Edits to a minibinder against Cmr5

The target is the CRISPR type III-B/RAMP module-associated protein Cmr5 from Cyanophyceae.

Target sequence: MLKLDTRYFSQFAYTGLEEVKKTVDEENYKKATSIVQGLPSYISTWGLHRLCGDGIKYAQTKSENTKYKGQVYQEFLKTLQSLSKVDFNDQCPQTLIKMDLTIYTGLNRLAIELAREWSFWAPAILGEAEET

Starting binder sequence: GKSIREALEKVMEYALETGNDKLFSMAFLILIQIAEYEDDDDDDDYEIFMRFAEGFKGNVTEEEYEEFMRLVEKLLQ

Backbone model:
Amino acid sequence: MLKLDTRYFSQFAYTGLEEVKKTVDEENYKKATSIVQGLPSYISTWGLHRLCGDGIKYAQTKSENTKYKGQVYQEFLKTLQSLSKVDFNDQCPQTLIKMDLTIYTGLNRLAIELAREWSFWAPAILGEAEET
Amino acid sequence: GKSIREALEKVMEYALETGNDKLFSMAFLILIQIAEYEDDDDDDDYEIFMRFAEGFKGNVTEEEYEEFMRLVEKLLQ
């Protein structure tokens, strides 16, 4: 039985953060927590299309001290794809930029709820937030 | 007799069982947006649903939209 309560979002959040833990180097776990805890504000201010662009930018950087930001953003977007089943390409910001406003608005609402759930679970999985 | 929320949740469950991603996302995106209007003491919950559902006509096929609406209407009976 599908129930749309916090536990539904929790299962996706926990799974997505476990993937972050596998992808991000351990020295950056607590910095990743700080990035995650900023996601609700990021998405509400700038939107998913900007998050997608930043994810690509940081994931392709040669700088090891900022690459983890891209890994977090890209894993969040993959979790959102799994949660929402909305067809967008997390490697192509144009699929979000050109998205119909009705769909995009709903997707951003889902993303903010997911990001709040990620923020709750991140300290338990990655450790308490550390300044970036 | 049933609420729009319950109908949309059942559509999502059916969509998961049948692997219909479009049906799932339509129901989910409408449901999450309707939650903002739950405190409205206007009893036009169906009208609010129709407002958001109308936004999908240009983004899904006519067959997908009609299937979605048929399922919701049946579940509201």
């Amino acid at each position: 039985m599908l129930k749309l309560d916090t536990r539904y979002f929790s299962q996706f959040a926990y799974t997505g953060l476990e993937e972050v833990k596998k992808t991000v180097d351990e020295e950056n776990y607590k910095k990743a927590t700080s990035i995650v805890q900023g996601l609700p504000s990021y998405i509400s201010t700038w939107g998913l299309h900007r998050l997608c662009g930043d994810g690509i930018k940081y994931a392709q950087t040669k700088s090891e001290n900022t690459k983890y930001k891209g890994q977090v953003y890209q894993e969040f977007l993959k979790t959102l794809q799994s949660l929402s089943k909305v067809d967008f390409n997390d490697q192509c910001p144009q699929t979000l930029i050109k998205m119909d406003l009705t769909i995009y608005t709903g997707l951003n609402r889902l993303a903010i709820e997911l990001a709040r759930e990620w923020s709750f679970w991140a300290p338990a999985i990655l450790g308490e937030a550390e300044e970036t | 007799g049933k609420s729009i929320r319950e109908a949309l949740e059942k559509v999502m469950e059916y969509a998961l069982e049948t692997g219909n991603d479009k049906l799932f996302s339509m129901a989910f995106l409408i449901l999450i947006q309707i939650a903002e209007y739950e405190d409205d003491d206007d009893d036009d919950d169906y009208e609010i649903f129709m407002r958001f559902a109308e936004g999908f006509k240009g983004n899904v096929t006519e067959e997908e939209y009609e299937e979605f609406m048929r399922l919701v209407e049946k579940l509201l009976q």

No experimental data stand behind these structures or binding outcomes; all are computed predictions.

With E9K, predicted binding suffers greatly. Glu9, in the binder's first helix, only grazes target Leu2 and Leu4, whereas Lys9 forms a salt bridge with target Asp100 and the binder sits in a different pose. The reversed charge may favor a new partner at the expense of the original fit. The starting binder remains the working design.

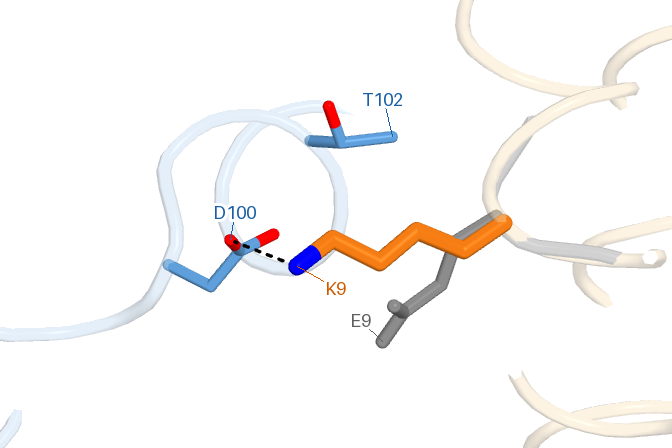
E9K near target Asp100 and Thr102, with the old binder laid onto the new pose, the old side chain gray, the new one orange and target residues blue. These views use one predicted model apiece and draw its polar contacts as dashes; the description keeps to bonds found in a majority of the models.

Carrying R5K and D42E, the binder is predicted to bind like the working design. Binder Arg5 brushes target Leu4, while Lys5 finds no stable partner, and loop position 42 has none with either acid. Binder Gln33 also loses contact with target Gly106. Both edits preserve charge outside the core of the interface, which probably explains their neutrality. Neither is kept.

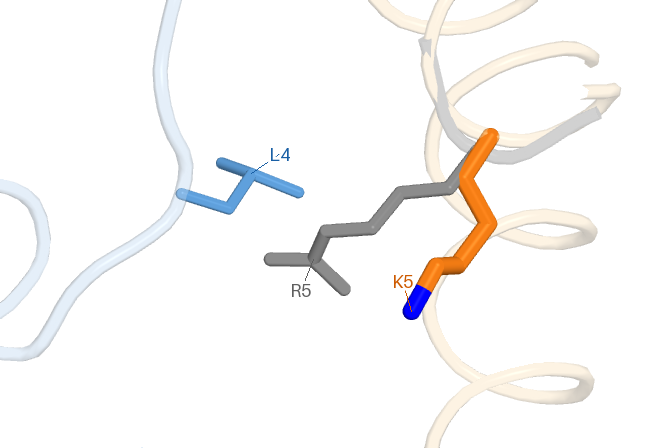
R5K beside target Leu4.

In a word, the prediction for Q33L with G55A is better. In the binder's second helix, Gln33 touches target Gly106, and Leu33 extends that contact to Thr105. In the third helix, Gly55 only skims target Asp100 and Thr102, whereas Ala55 rests against Thr102. Binder Phe52 also reaches Thr102, although binder Leu29 loses target Ile103. Added nonpolar surface plausibly suits this helical stretch of the target, and alanine favors a helix more than glycine does, but neither edit can be credited alone. This candidate becomes the working design.

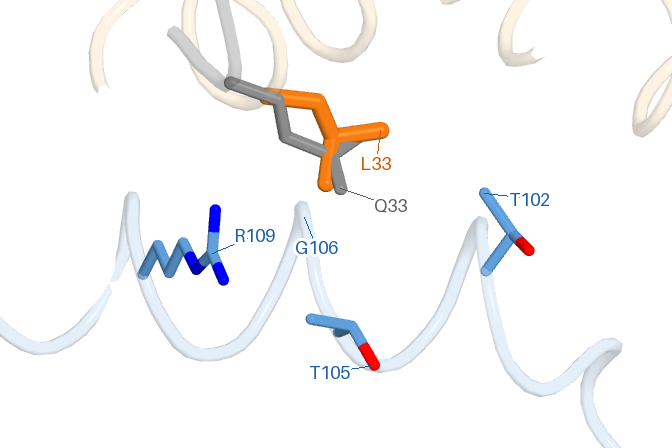
Q33L with target Thr102, Thr105, Gly106 and Arg109.

After N59R, the modelled binder holds the target more loosely than the working design does. Asn59, in a binder loop, lies against target Ile103, and Arg59 keeps that contact while adding Asp100, without a salt bridge. The contacts do not explain the decline, and the edit is dropped.

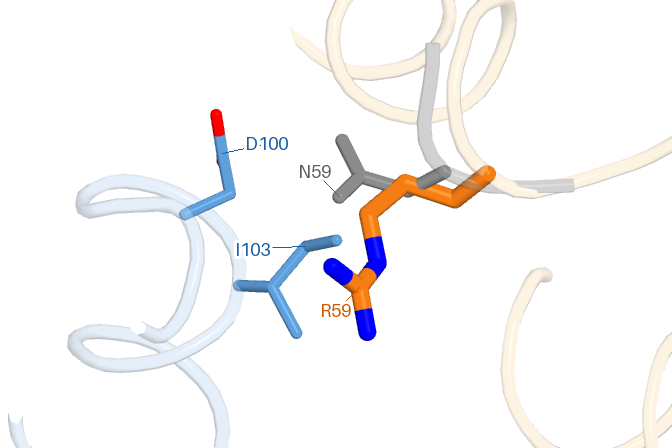
N59R beside target Asp100 and Ile103.

L29F is expected to lower affinity for the target sharply. Leu29, in the binder's second helix, fits against target Val86, Gly106 and Leu107. With Phe29, the binder cannot be placed reliably, so its new contacts are unknown. A rigid aromatic ring may be too bulky where the binder comes so close to the target's backbone at Gly106. Leu29 stays.

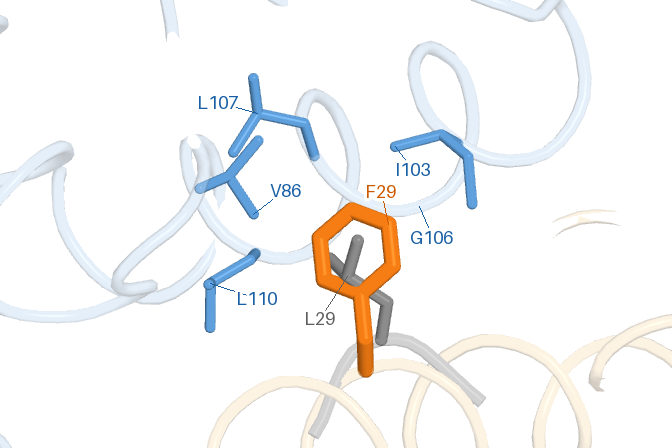
L29F with target Val86, Ile103, Gly106, Leu107 and Leu110.

In the case of E36H, predicted binding is essentially unaffected. Glu36, further along the binder's second helix, forms a salt bridge with target Arg109, while His36 simply lies against that arginine. The charge pair therefore seems dispensable, or the ring's contact makes up for it. The edit is not carried forward.

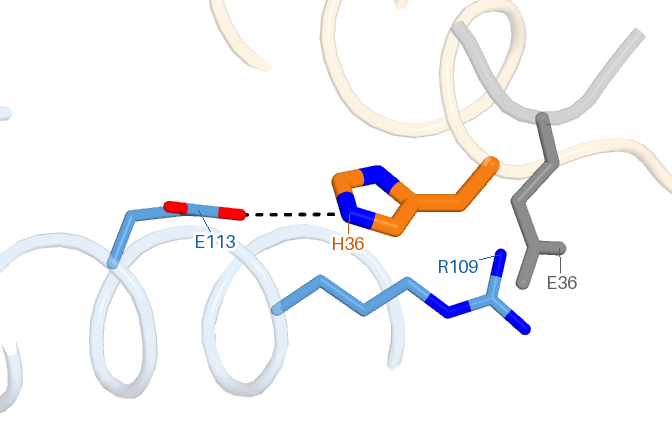
E36H beside target Arg109 and Glu113.

Carrying D21Q and L29I, the binder is predicted to bind worse than the working design. Both positions lie in the second helix and keep their partners: Gln21 still meets target Lys85, and Ile29 still meets target Val86, Gly106 and Leu107. Removing a negative charge beside a lysine could be costly, as could shifting the branch point of side chain 29, but this candidate cannot separate the two. Both edits are discarded.

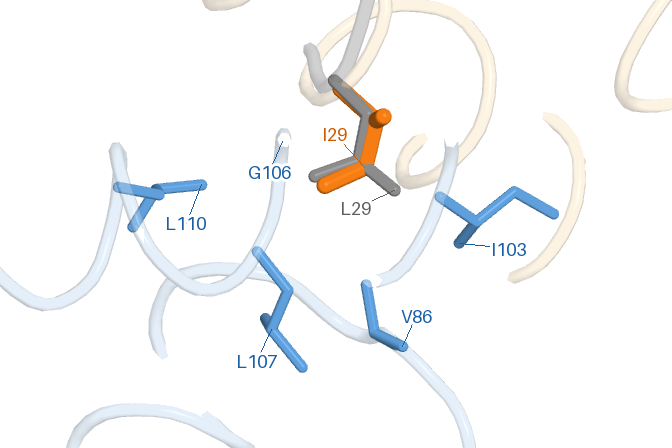
L29I with target Val86, Ile103, Gly106, Leu107 and Leu110.

Summed up in a word, the computed outcome of F28I is better. Phe28, in the binder's second helix, contacts a largely hydrophobic patch of target Tyr8, Phe9, Leu83, Ser84 and Leu110. Ile28 exchanges Phe9 for Leu4 and keeps the rest. The first helix also engages further: binder Glu9 meets target Lys3 and hydrogen-bonds to the backbone of Leu4, and binder Glu13 meets target Leu2. The smaller side chain may let the target's N-terminal loop settle closer while still covering the patch. F28I joins the working design.

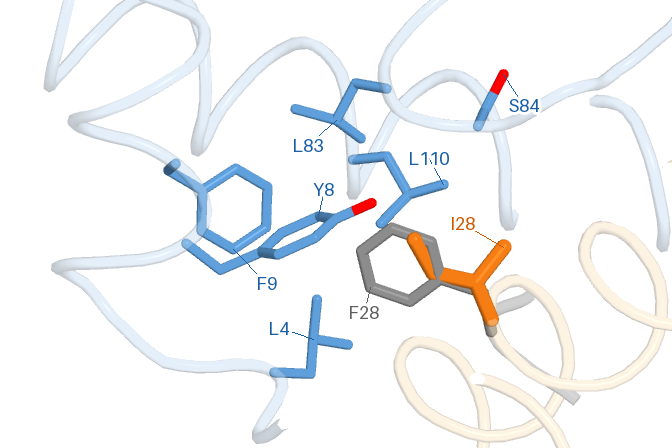
F28I among target Leu4, Tyr8, Phe9, Leu83, Ser84 and Leu110.

After D21E, the binder is predicted to hold on about as tightly as the working design does. Glu21 lies against target Lys85 just as Asp21 does, suggesting that either length of acid suits this loop lysine. A hydrogen bond appears between binder Arg5 and the backbone of target Leu4, with no evident benefit. Asp21 is retained.

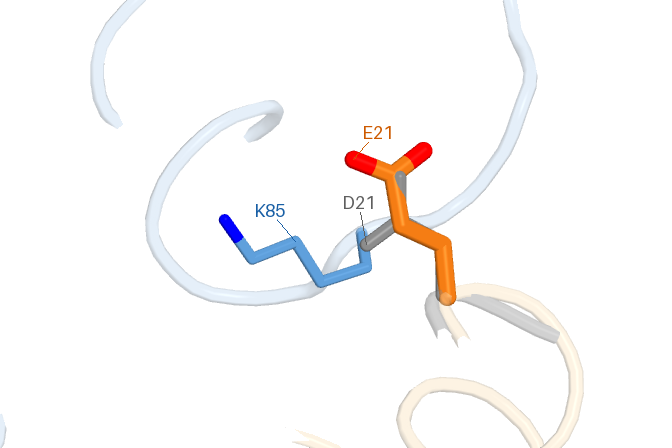
D21E beside target Lys85.

L29I on its own is expected to leave affinity intact. Isoleucine keeps leucine's contacts with target Val86, Gly106 and Leu107. Elsewhere, binder Arg5 hydrogen-bonds to the backbone of target Leu4, and binder Leu16 reaches target Leu2. The site apparently accepts either aliphatic isomer, unlike the larger phenylalanine. This points to D21Q as the liability in the earlier pair, though only tentatively, because that candidate lacks F28I. The working design keeps Leu29.

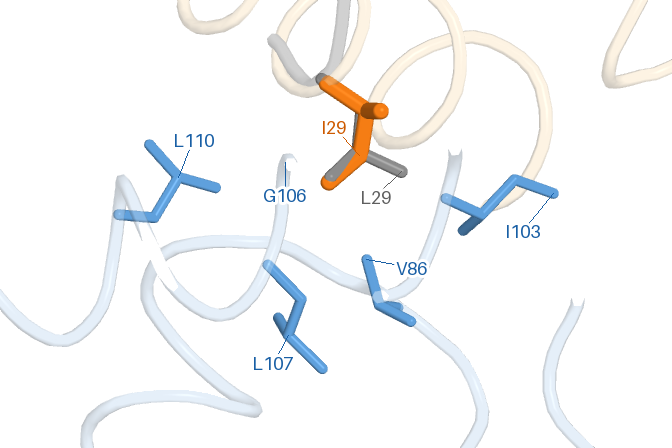
L29I among target Val86, Ile103, Gly106, Leu107 and Leu110.

As for E36W, modelled binding is about the same. In the working design, Glu36 now makes only glancing contact with target Arg109. Trp36 spreads across target Arg109, Ile112 and Glu113 and hydrogen-bonds to Glu113, while target Leu2 gains binder Leu16 and loses binder Glu13. Together with the histidine result, this suggests a tolerant position where extra contact adds little. The edit is set aside.

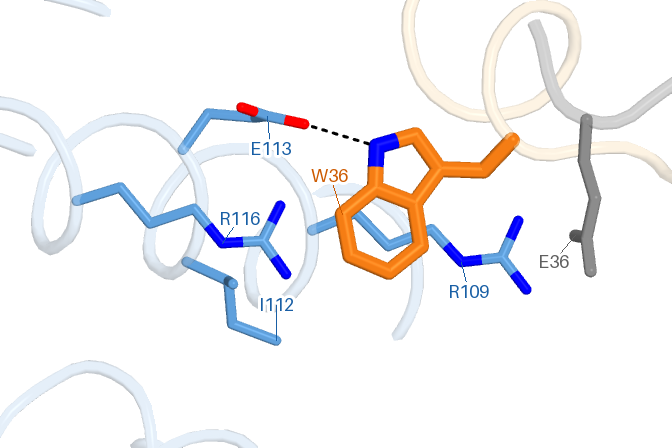
E36W with target Arg109, Ile112, Glu113 and Arg116.

Carrying E54S, the binder is computed to bind much like the working design. Position 54, in the third helix, makes no lasting contact with the target as either glutamate or serine, which probably accounts for the result. Binder Arg5 again hydrogen-bonds to the backbone of target Leu4, and binder Leu16 touches target Leu2, without apparent gain. Glu54 stays.

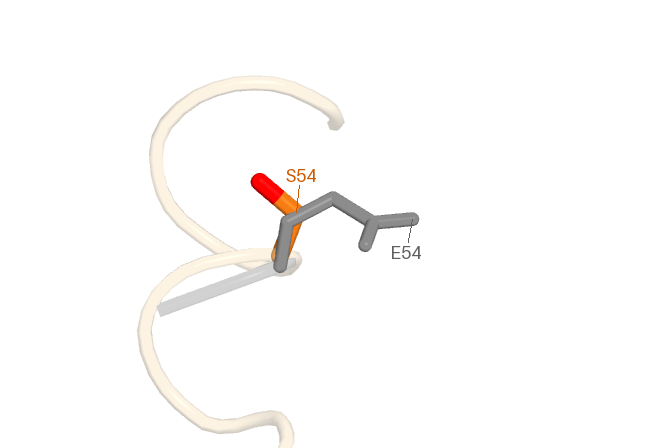
E54S, with no target residue near enough to be drawn.

Put briefly, the prediction for E9D with L33I is far worse. Binder Asp9 touches target Leu2 and Lys3, and its backbone partner for hydrogen bonding is Lys3, where Glu9 uses Leu4. Binder Ile33 keeps target Gly106 but gives up Thr105. Binder Met12 also loses target Leu2, and binder Ile28 loses target Tyr8. The shorter acid may pull the target's N-terminal loop out of register, and the beta-branched isoleucine may fit less well, but their shares of the loss are unresolved. Neither edit is kept.

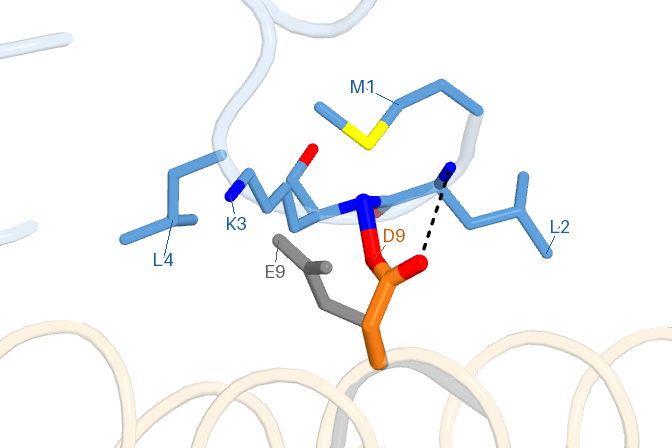
E9D with target Met1, Leu2, Lys3 and Leu4.

After S25E, the binder is expected to hold the target far more loosely than the working design does. Ser25, in the binder's second helix, tucks against target loop residues Lys85 and Val86. With Glu25, no dependable bound arrangement emerges. Although the nearby lysine might seem to invite an acid, the space is probably too tight for a long, charged side chain. Ser25 is retained.

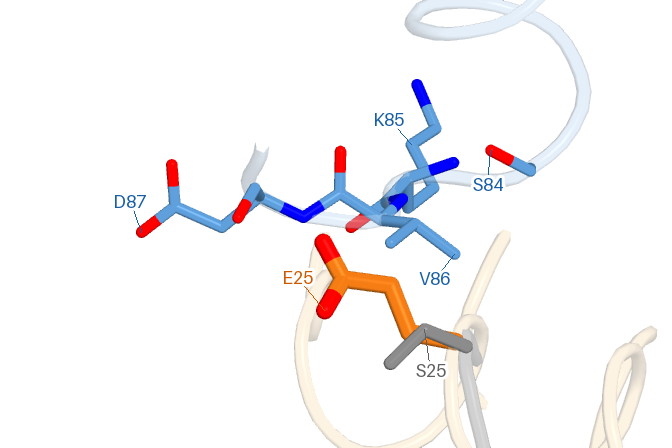
S25E laid onto the earlier design's pose, with target Ser84, Lys85, Val86 and Asp87.

E9V is expected to lower affinity for the target. Binder Glu9 contacts target Lys3 and hydrogen-bonds to the backbone of Leu4, whereas Val9, whose side chain cannot form that bond, only grazes Leu2. Binder Met12 shifts from target Leu2 to Leu4, and binder Ile28 loses target Tyr8 and Ser84. Removing the polar anchor seems to loosen the neighboring hydrophobic contacts too. The edit is dropped.

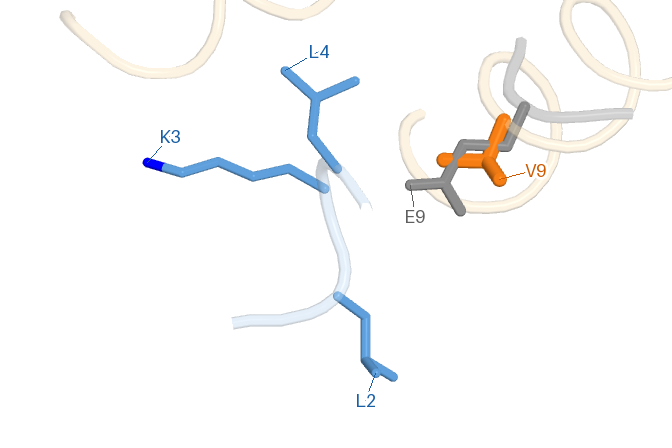
E9V beside target Leu2, Lys3 and Leu4.

With E9W, predicted binding suffers severely. Binder Trp9 lies against target Leu4 and Asp5, giving up glutamate's contact with Lys3 and its backbone hydrogen bond. Binder Met12 and Glu13 both lose target Leu2, and target Tyr8 meets binder Phe24 instead of Ile28. The bulky ring probably displaces the target's N-terminal loop. Every candidate that replaces Glu9 fares worse, which suggests that both its reach and its acidic tip matter. Glu9 stays.

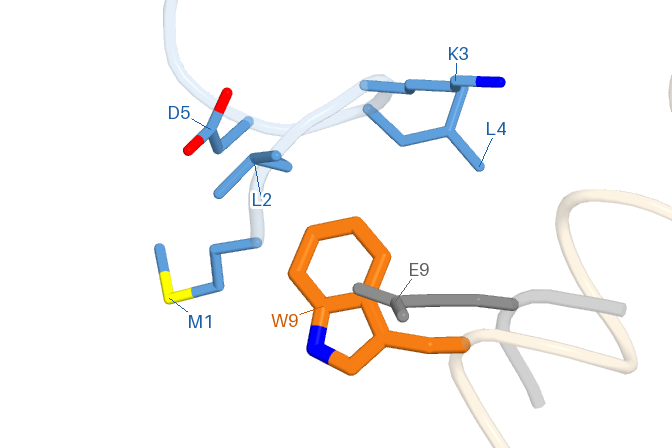
E9W with target Met1, Leu2, Lys3, Leu4 and Asp5.

The best design overall carries F28I, Q33L and G55A. It is predicted to bind far better than the starting binder, and its interface is modelled with confidence.

Final binder sequence: GKSIREALEKVMEYALETGNDKLFSMAILILILIAEYEDDDDDDDYEIFMRFAEAFKGNVTEEEYEEFMRLVEKLLQ

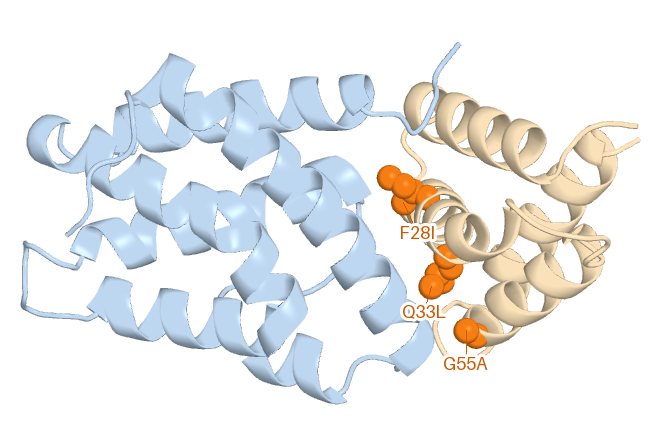
The whole final complex, with the target pale blue, the binder pale orange and the side chains that differ from the start as orange spheres.

The predictions favor a binder whose second helix presents a medium-sized aliphatic face. Isoleucine is preferred to phenylalanine at position 28, against target Leu4, Tyr8, Leu83, Ser84 and Leu110. Leucine or isoleucine suits position 29, against target Val86, Gly106 and Leu107, and a small serine suits position 25, beside target Lys85 and Val86. Binder Leu33 and Ala55 are favored as a pair, covering target Thr105, Gly106 and Thr102. Binder Phe24, Leu31, Ile32, Phe52 and Phe56 complete the nonpolar surface, though no edit tests them.

Around this core, the predictions favor glutamate at binder position 9, hydrogen-bonded to the backbone of the target's N-terminal loop, with binder Met12 and Glu13 against target Leu2. Either acid serves at position 21 beside target Lys85, while the edits tried at binder positions 5, 36, 42 and 54 make little difference. The changes to avoid are replacement of Glu9, glutamate at 25, phenylalanine at 29, arginine at 59 and, less certainly, loss of the charge at 21. Across these candidates, predicted binding appears to depend more on how well a side chain fits than on how much of the target it touches.